Scientist: The target is a bacterial helix-turn-helix protein.

Target sequence: MTPNPVSDLGGYLKEQRQQAQLSLRQLAERSGISNPYLSQIERGLKKPSAEILQSLAKGLRISAEQLYVQAGILDEVGEAEAMIDTRVAIKSDPLLTAKQRKVLLDLYSSFLDE

Starting minibinder: SNYNYSKEEIISVVKSALTLFEGKKIYKDILEVFKGIKDTDDLDYWVNDVDMFLEYASKELKEKHPDIYNKLKSVYKDLKYRYENQ

The two are predicted to dock like this:
Amino acid sequence: MTPNPVSDLGGYLKEQRQQAQLSLRQLAERSGISNPYLSQIERGLKKPSAEILQSLAKGLRISAEQLYVQAGILDEVGEAEAMIDTRVAIKSDPLLTAKQRKVLLDLYSSFLDE
Amino acid sequence: SNYNYSKEEIISVVKSALTLFEGKKIYKDILEVFKGIKDTDDLDYWVNDVDMFLEYASKELKEKHPDIYNKLKSVYKDLKYRYENQ
Repeated sequence: MTPNPVSDLGGYLKEQRQQAQLSLRQLAERSGISNPYLSQIERGLKKPSAEILQSLAKGLRISAEQLYVQAGILDEVGEAEAMIDTRVAIKSDPLLTAKQRKVLLDLYSSFLDE
Repeated sequence: SNYNYSKEEIISVVKSALTLFEGKKIYKDILEVFKGIKDTDDLDYWVNDVDMFLEYASKELKEKHPDIYNKLKSVYKDLKYRYENQ
């Protein structure tokens, strides 16, 4: 099992909606979006914006952060997993020499700028 | 309690209802939902899909296509009953 937050957002939304005992129509009305659009989101056919996620969270009466994590917009911090920056990992790797570290950082940055 | 519609019967009614929305603003969105329905046995999705067509059923559907409208209502009642009693 490999629950990817982005690929499993629709399933998470459906579970939260069912736990709240809401139909798709009821959640769509509370969230100010159309029923077909919400259905497409739950089925993984549409990727909602952060604004839409806030509206859905309000309709579900849960925090928007829970949906951001499931959508891959926000990693949990603290007791949950912290966001990992690849450059921090390279800078702190005890197995790399200073020269090797610089080469890896330069290469990684070049992919991000392009 | 009511009927026990087969998957094929449900798909047929939904497809018939879908064609009545051709040219309407919402058509593209509900067409994408319909394309997904054939690959699922999830009663929650089926209940909500039929409810969606009933939500968007216009006064025109009730007046000009009462057979399709009444069938959608009958299908909805059947699916909702089965969902609530699973």

None of these binders has been made or tested, so all structures and outcomes are predictions.

How does the variant with binder swaps Asp29 to His and Asp44 to Ser compare with the start, our first reference?

Colleague: Asp29 grazes target Pro36 and Gln40. Asp44 rests against target Lys14 and forms a salt bridge with Arg17, close to the like-charged Glu42. The variant probably underperforms the reference by a wide margin. It has no reliable pose, but losing the salt bridge may contribute.

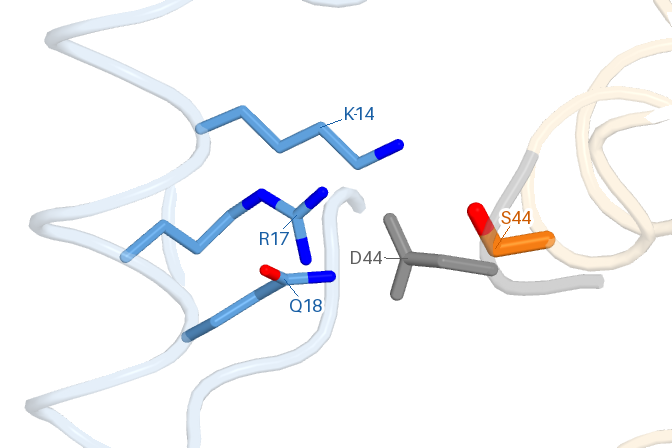
Asp44 to Ser, with the old side chain gray, the new one orange, and target Lys14, Arg17 and Gln18 blue. Dashes in these pictures mark polar contacts in a single prediction; the description keeps to bonds found in a majority of the models.

Scientist: What do Asp51 to Leu and Tyr83 to Glu do to affinity?

Colleague: Asp51 holds target Arg25 through a salt bridge and a backbone hydrogen bond, while Tyr83 brushes target Gln18. Predicted affinity falls. The binder's placement is uncertain, but leucine cannot replace that charge pairing.

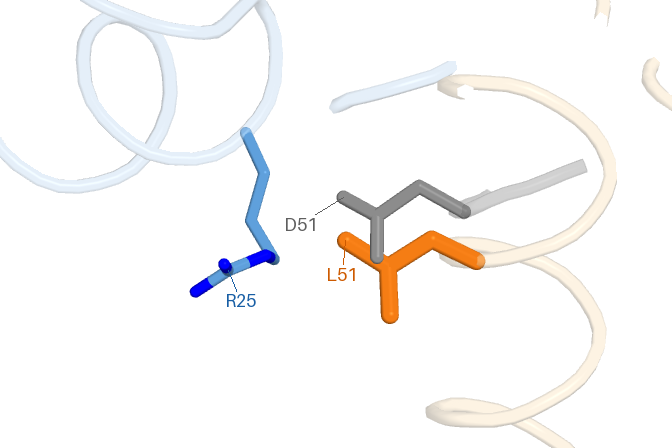
Asp51 to Leu beside target Arg25.

Scientist: How does Asp29 to His with Asp49 to Gln stack up?

Colleague: Asp29 lightly touches target Pro36 and Gln40, and Asp49 pairs with target Arg43. The variant is predicted to fall far behind, with no dependable pose. Both large losses so far share His29, which makes it a suspect.

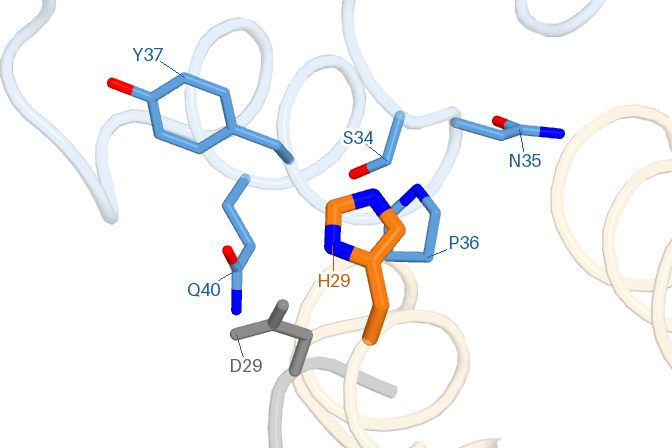
Asp29 to His, overlaid on the reference pose near target Pro36 and Gln40.

Scientist: What is the effect of Val33 to Ile with Tyr45 to Phe?

Colleague: Val33 has a backbone hydrogen bond to target Arg43, and Tyr45 lies against target Lys14 and Arg43. The predicted effect is negligible, so the reference stays. Ile33 makes no lasting contact, while Phe45 meets target Leu24, Glu42 and Arg43. Binder Asn48 shifts its hydrogen bond from target Leu24's backbone to Asn35. An aromatic ring may be enough at position 45.

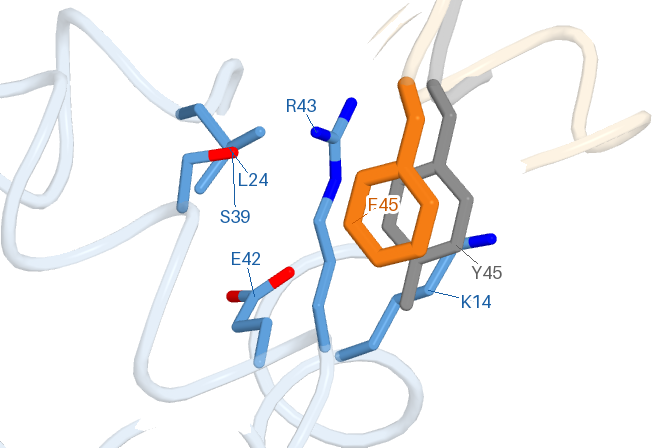
Tyr45 to Phe among target Lys14, Leu24, Glu42 and Arg43.

Scientist: How do you rate Asp44 to Thr with Met52 to Leu?

Colleague: Asp44 pairs with target Arg17, and Met52 covers target Asn35 and Pro36. This probably underperforms the reference. No clear pose emerges, but threonine lacks the charge, and branched leucine may fit less well than flexible methionine.

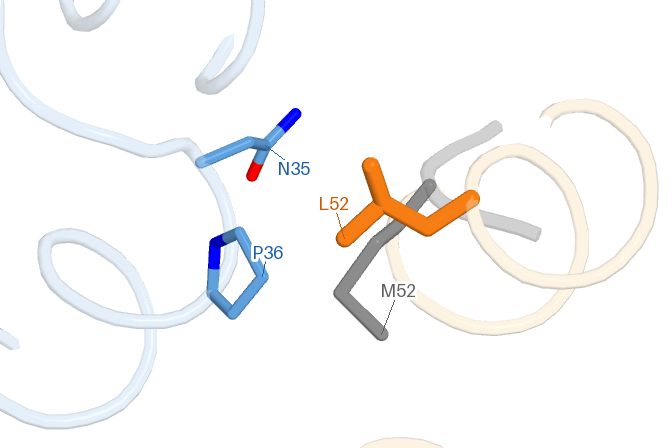
Met52 to Leu beside target Asn35 and Pro36.

Scientist: What happens to affinity with Glu32 to Gln and Tyr45 to Asp?

Colleague: Glu32 skims target Gln40 and Leu45, while Tyr45 leans on target Lys14 and Arg43. Computed affinity drops. The new contacts are unresolved, though aspartate may be a poor substitute for a ring lying along those long side chains.

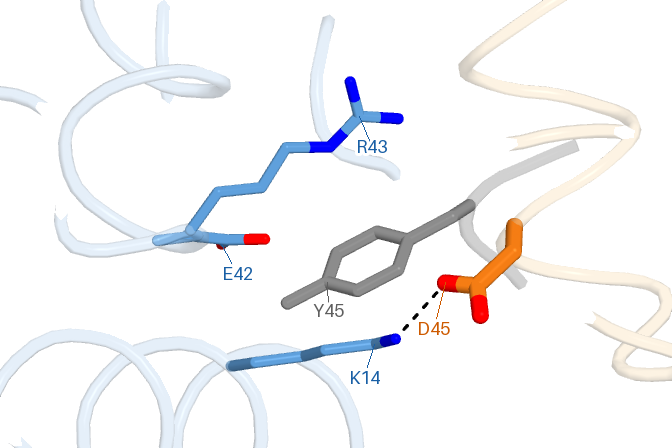
Tyr45 to Asp near target Lys14, Glu42 and Arg43.

Scientist: Where does Asp29 to Gly with Asp49 to Glu stand?

Colleague: Asp29 grazes target Pro36 and Gln40, and Asp49 bridges to target Arg43. Predicted binding is behind the reference, without a reliable pose. Glycine might loosen the binder's second helix, or the longer acid might fit poorly.

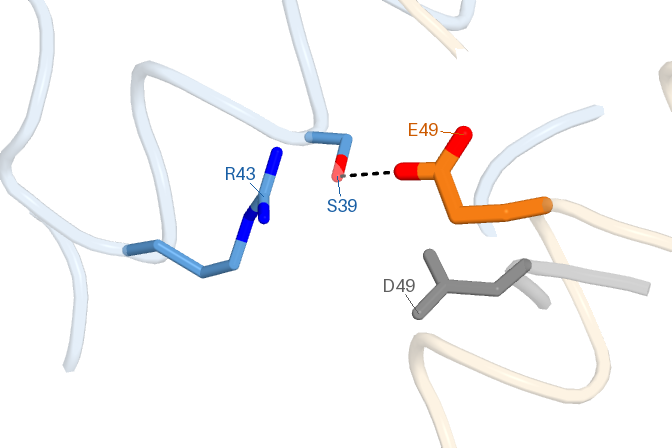
Asp49 to Glu near target Ser39 and Arg43.

Scientist: Give me a word for Gly36 to Ser with Asp44 to Glu.

Colleague: Gly36 has no stable contact, and Asp44 touches target Lys14 and Arg17, near Glu42. Improvement is the prediction, making this the reference. Ser36 hydrogen-bonds to target Arg43. Glu44 keeps the bridge to target Arg17 and adds a hydrogen bond to Gln18, its extra length perhaps easing repulsion from Glu42. Binder Tyr45 also gains contact with target Leu24 and a hydrogen bond to Glu42. Either swap could be responsible.

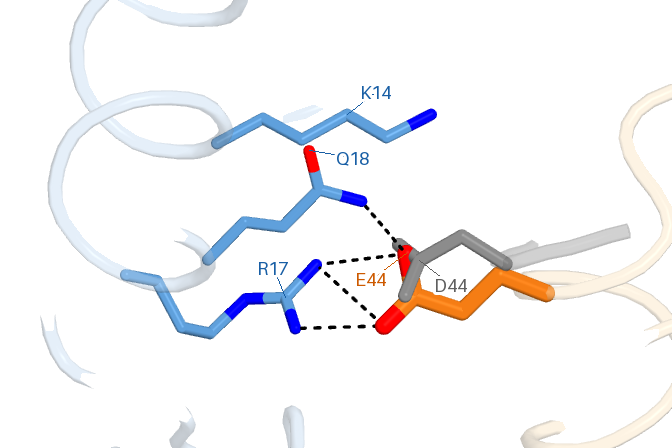
Asp44 to Glu beside target Lys14, Arg17 and Gln18.

Scientist: Evaluate Glu44 to Trp with Tyr45 to Asn.

Colleague: Glu44 engages target Arg17 and Gln18, and Tyr45 nestles among target Lys14, Leu24, Glu42 and Arg43. This probably performs far below the reference. The pose is uncertain, but giving up a salt bridge and the neighboring ring could explain it.

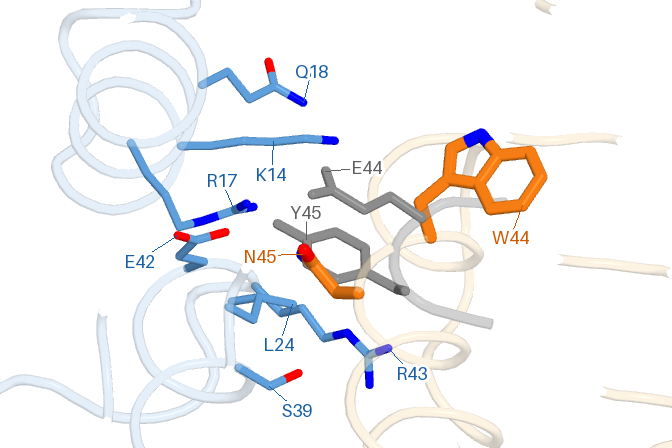
Glu44 to Trp and Tyr45 to Asn, overlaid on the reference pose near target Arg17, Gln18, Glu42 and Arg43.

Scientist: What do Asp51 to Tyr and Tyr83 to Lys do to affinity?

Colleague: Asp51 pairs with target Arg25, and Tyr83 just reaches target Gln18. They sharply lower predicted affinity, leaving no trustworthy pose. The missing acid again seems a likely cause, although Tyr83 changes both times too.

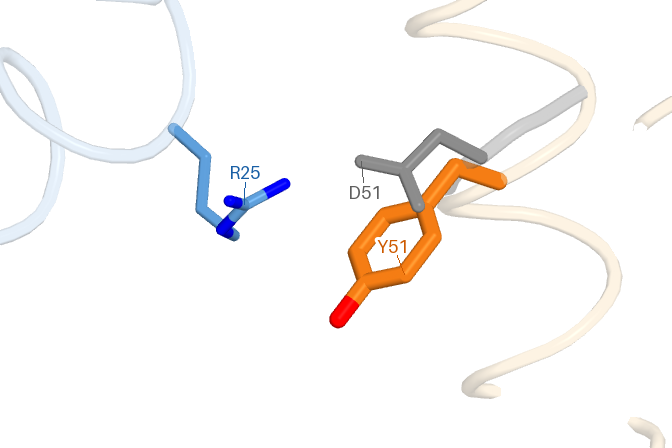
Asp51 to Tyr beside target Arg25.

Scientist: How does Asp49 to Phe with Pro66 to Ser measure up?

Colleague: Asp49 forms a salt bridge with target Arg43, while Pro66 has no regular partner on the target. The variant is predicted to be far ahead and becomes the reference. Neither new residue makes steady contact, so direct interactions don't explain it. Target Arg43 does gain a backbone hydrogen bond with binder Ser36 and packing from Ile37, so perhaps it settles against the second helix. Removing proline might also steady the fifth helix.

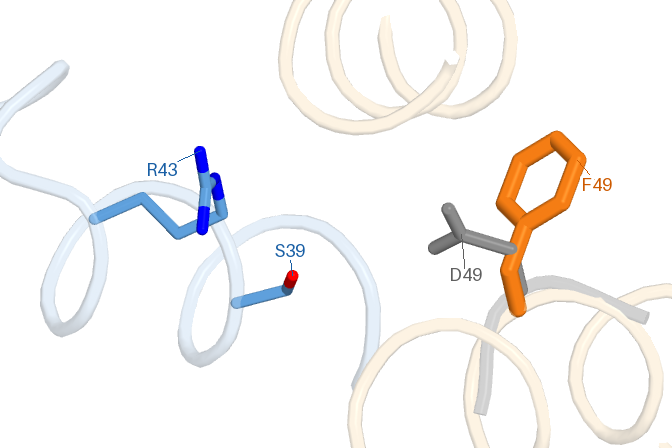
Asp49 to Phe near target Ser39 and Arg43.

Scientist: Sum up Asn48 to Thr with Tyr83 to Thr.

Colleague: Asn48 touches target Leu24 and hydrogen-bonds to Asn35, while Tyr83 brushes target Gln18. A steep predicted decline. There is no clear pose, but threonine may be too short to keep Asn48's hydrogen bond.

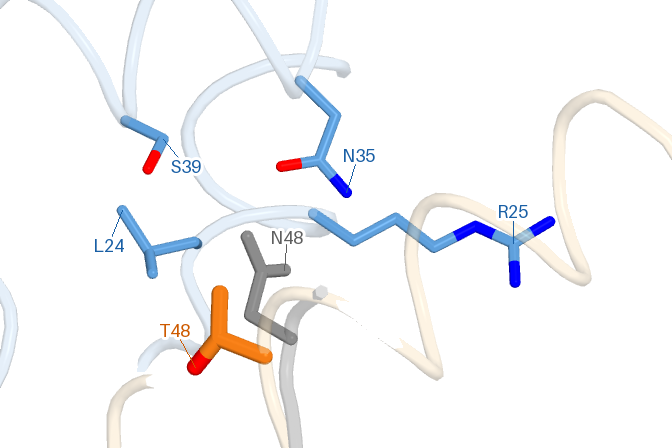
Asn48 to Thr, overlaid on the reference pose near target Leu24 and Asn35.

Scientist: How does Ile30 to Leu with Val33 to Ile compare?

Colleague: Both old residues touch target Pro36, and Val33 also meets target Ser39. This probably outperforms the reference, and replaces it. Leu30 has no persistent contact, while Ile33 sits against target Pro36 and Gln40. Its extra carbon may fill space there, but the earlier Ile33 variant is only level, so Leu30 or the changed surroundings may matter.

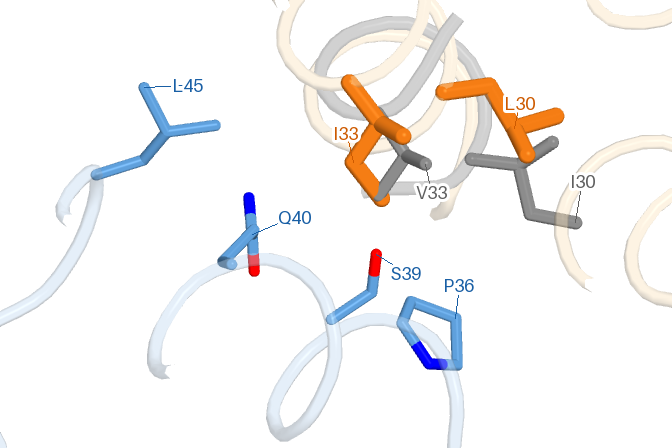
Ile30 to Leu and Val33 to Ile near target Pro36, Ser39 and Gln40.

Scientist: How does affinity respond to Ile26 to Trp and Ile33 to Tyr?

Colleague: Both isoleucines rest on target Pro36, and Ile33 also on Gln40. Modelled affinity falls sharply. Trp26 has no steady contact, while Tyr33 reaches target Leu24, Asn35, Pro36 and Ser39. Binder Asp29 loses its hold on target Gln40, as does binder Glu32 on target Leu45, suggesting the bulky rings displace the second helix.

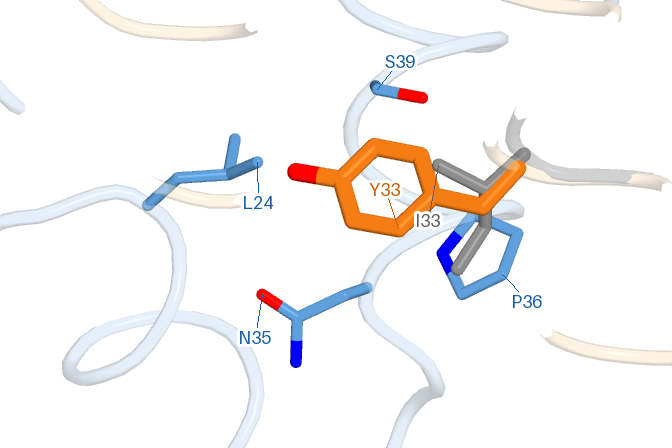
Ile33 to Tyr near target Leu24, Asn35, Pro36 and Ser39, with the old binder overlaid on the new pose.

Scientist: Where does Asp29 to Val with Glu55 to Gln land?

Colleague: Asp29 now hydrogen-bonds to target Gln40, and Glu55 lies along target Arg25 in a salt bridge. It lands far behind in predicted binding. The pose is unresolved, but valine's side chain cannot hydrogen-bond and glutamine is uncharged, so both may cost something.

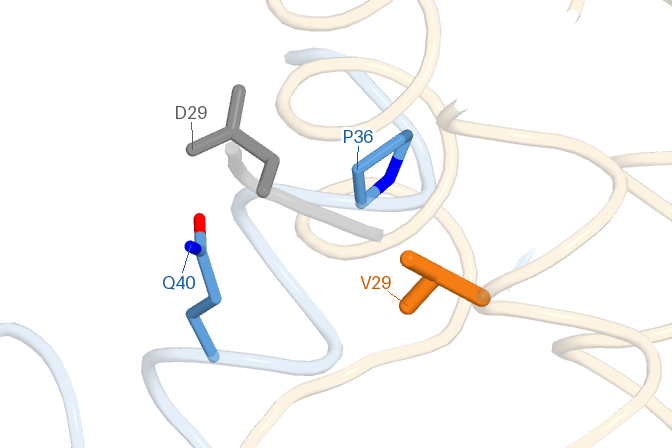
Asp29 to Val, overlaid on the reference pose near target Pro36 and Gln40.

Scientist: And a brief verdict on Ile33 to Tyr with Asp42 to Tyr?

Colleague: Ile33 contacts target Pro36 and Gln40, and Asp42, in a loop, pairs with target Lys14. A large predicted decline, with no dependable pose. Crowding at position 33, the lost charge pair, or both could be responsible.

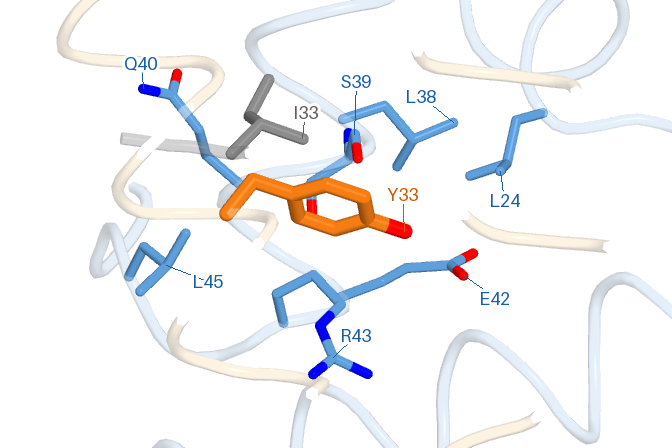
Ile33 to Tyr, overlaid on the reference pose near target Ser39, Gln40 and Arg43.

Scientist: Which design comes out best, and what does this target want?

Colleague: The best carries Ile30 to Leu, Val33 to Ile, Gly36 to Ser, Asp44 to Glu, Asp49 to Phe and Pro66 to Ser. It has a confidently modelled interface and is predicted to bind far better than the start.

Final sequence: SNYNYSKEEIISVVKSALTLFEGKKIYKDLLEIFKSIKDTDDLEYWVNFVDMFLEYASKELKEKHSDIYNKLKSVYKDLKYRYENQ

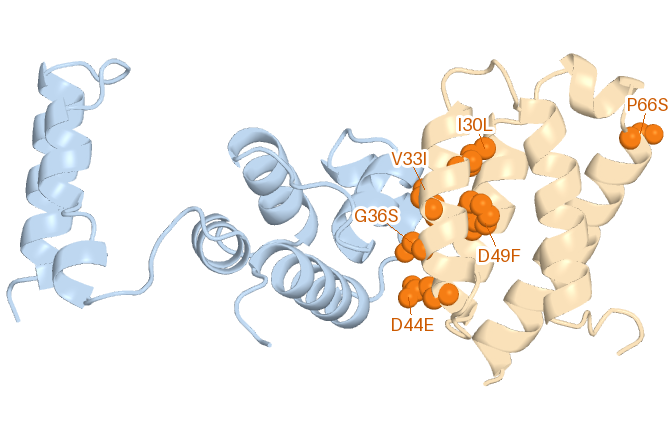
The final complex, with the target pale blue, the binder pale orange and the changed side chains as orange spheres.

Colleague: The predictions favor acids at binder positions 42, 44, 51 and 55, facing target Lys14, Arg17 and Arg25. On the third helix, they favor an aromatic ring at 45, with Asn48 and Met52 meeting target Leu24, Asn35 and Pro36. On the second, they favor isoleucines at 26 and 33 against target Pro36, Asp29 bonding to target Gln40, and Ser36 and Ile37 beside target Arg43, which appears not to need an acid at binder position 49.

They argue against bulky rings at 26 and 33, small polar residues at 45, replacing Asp29, and removing the favored acids. Because the swaps all come in pairs, each single-position preference remains an inference.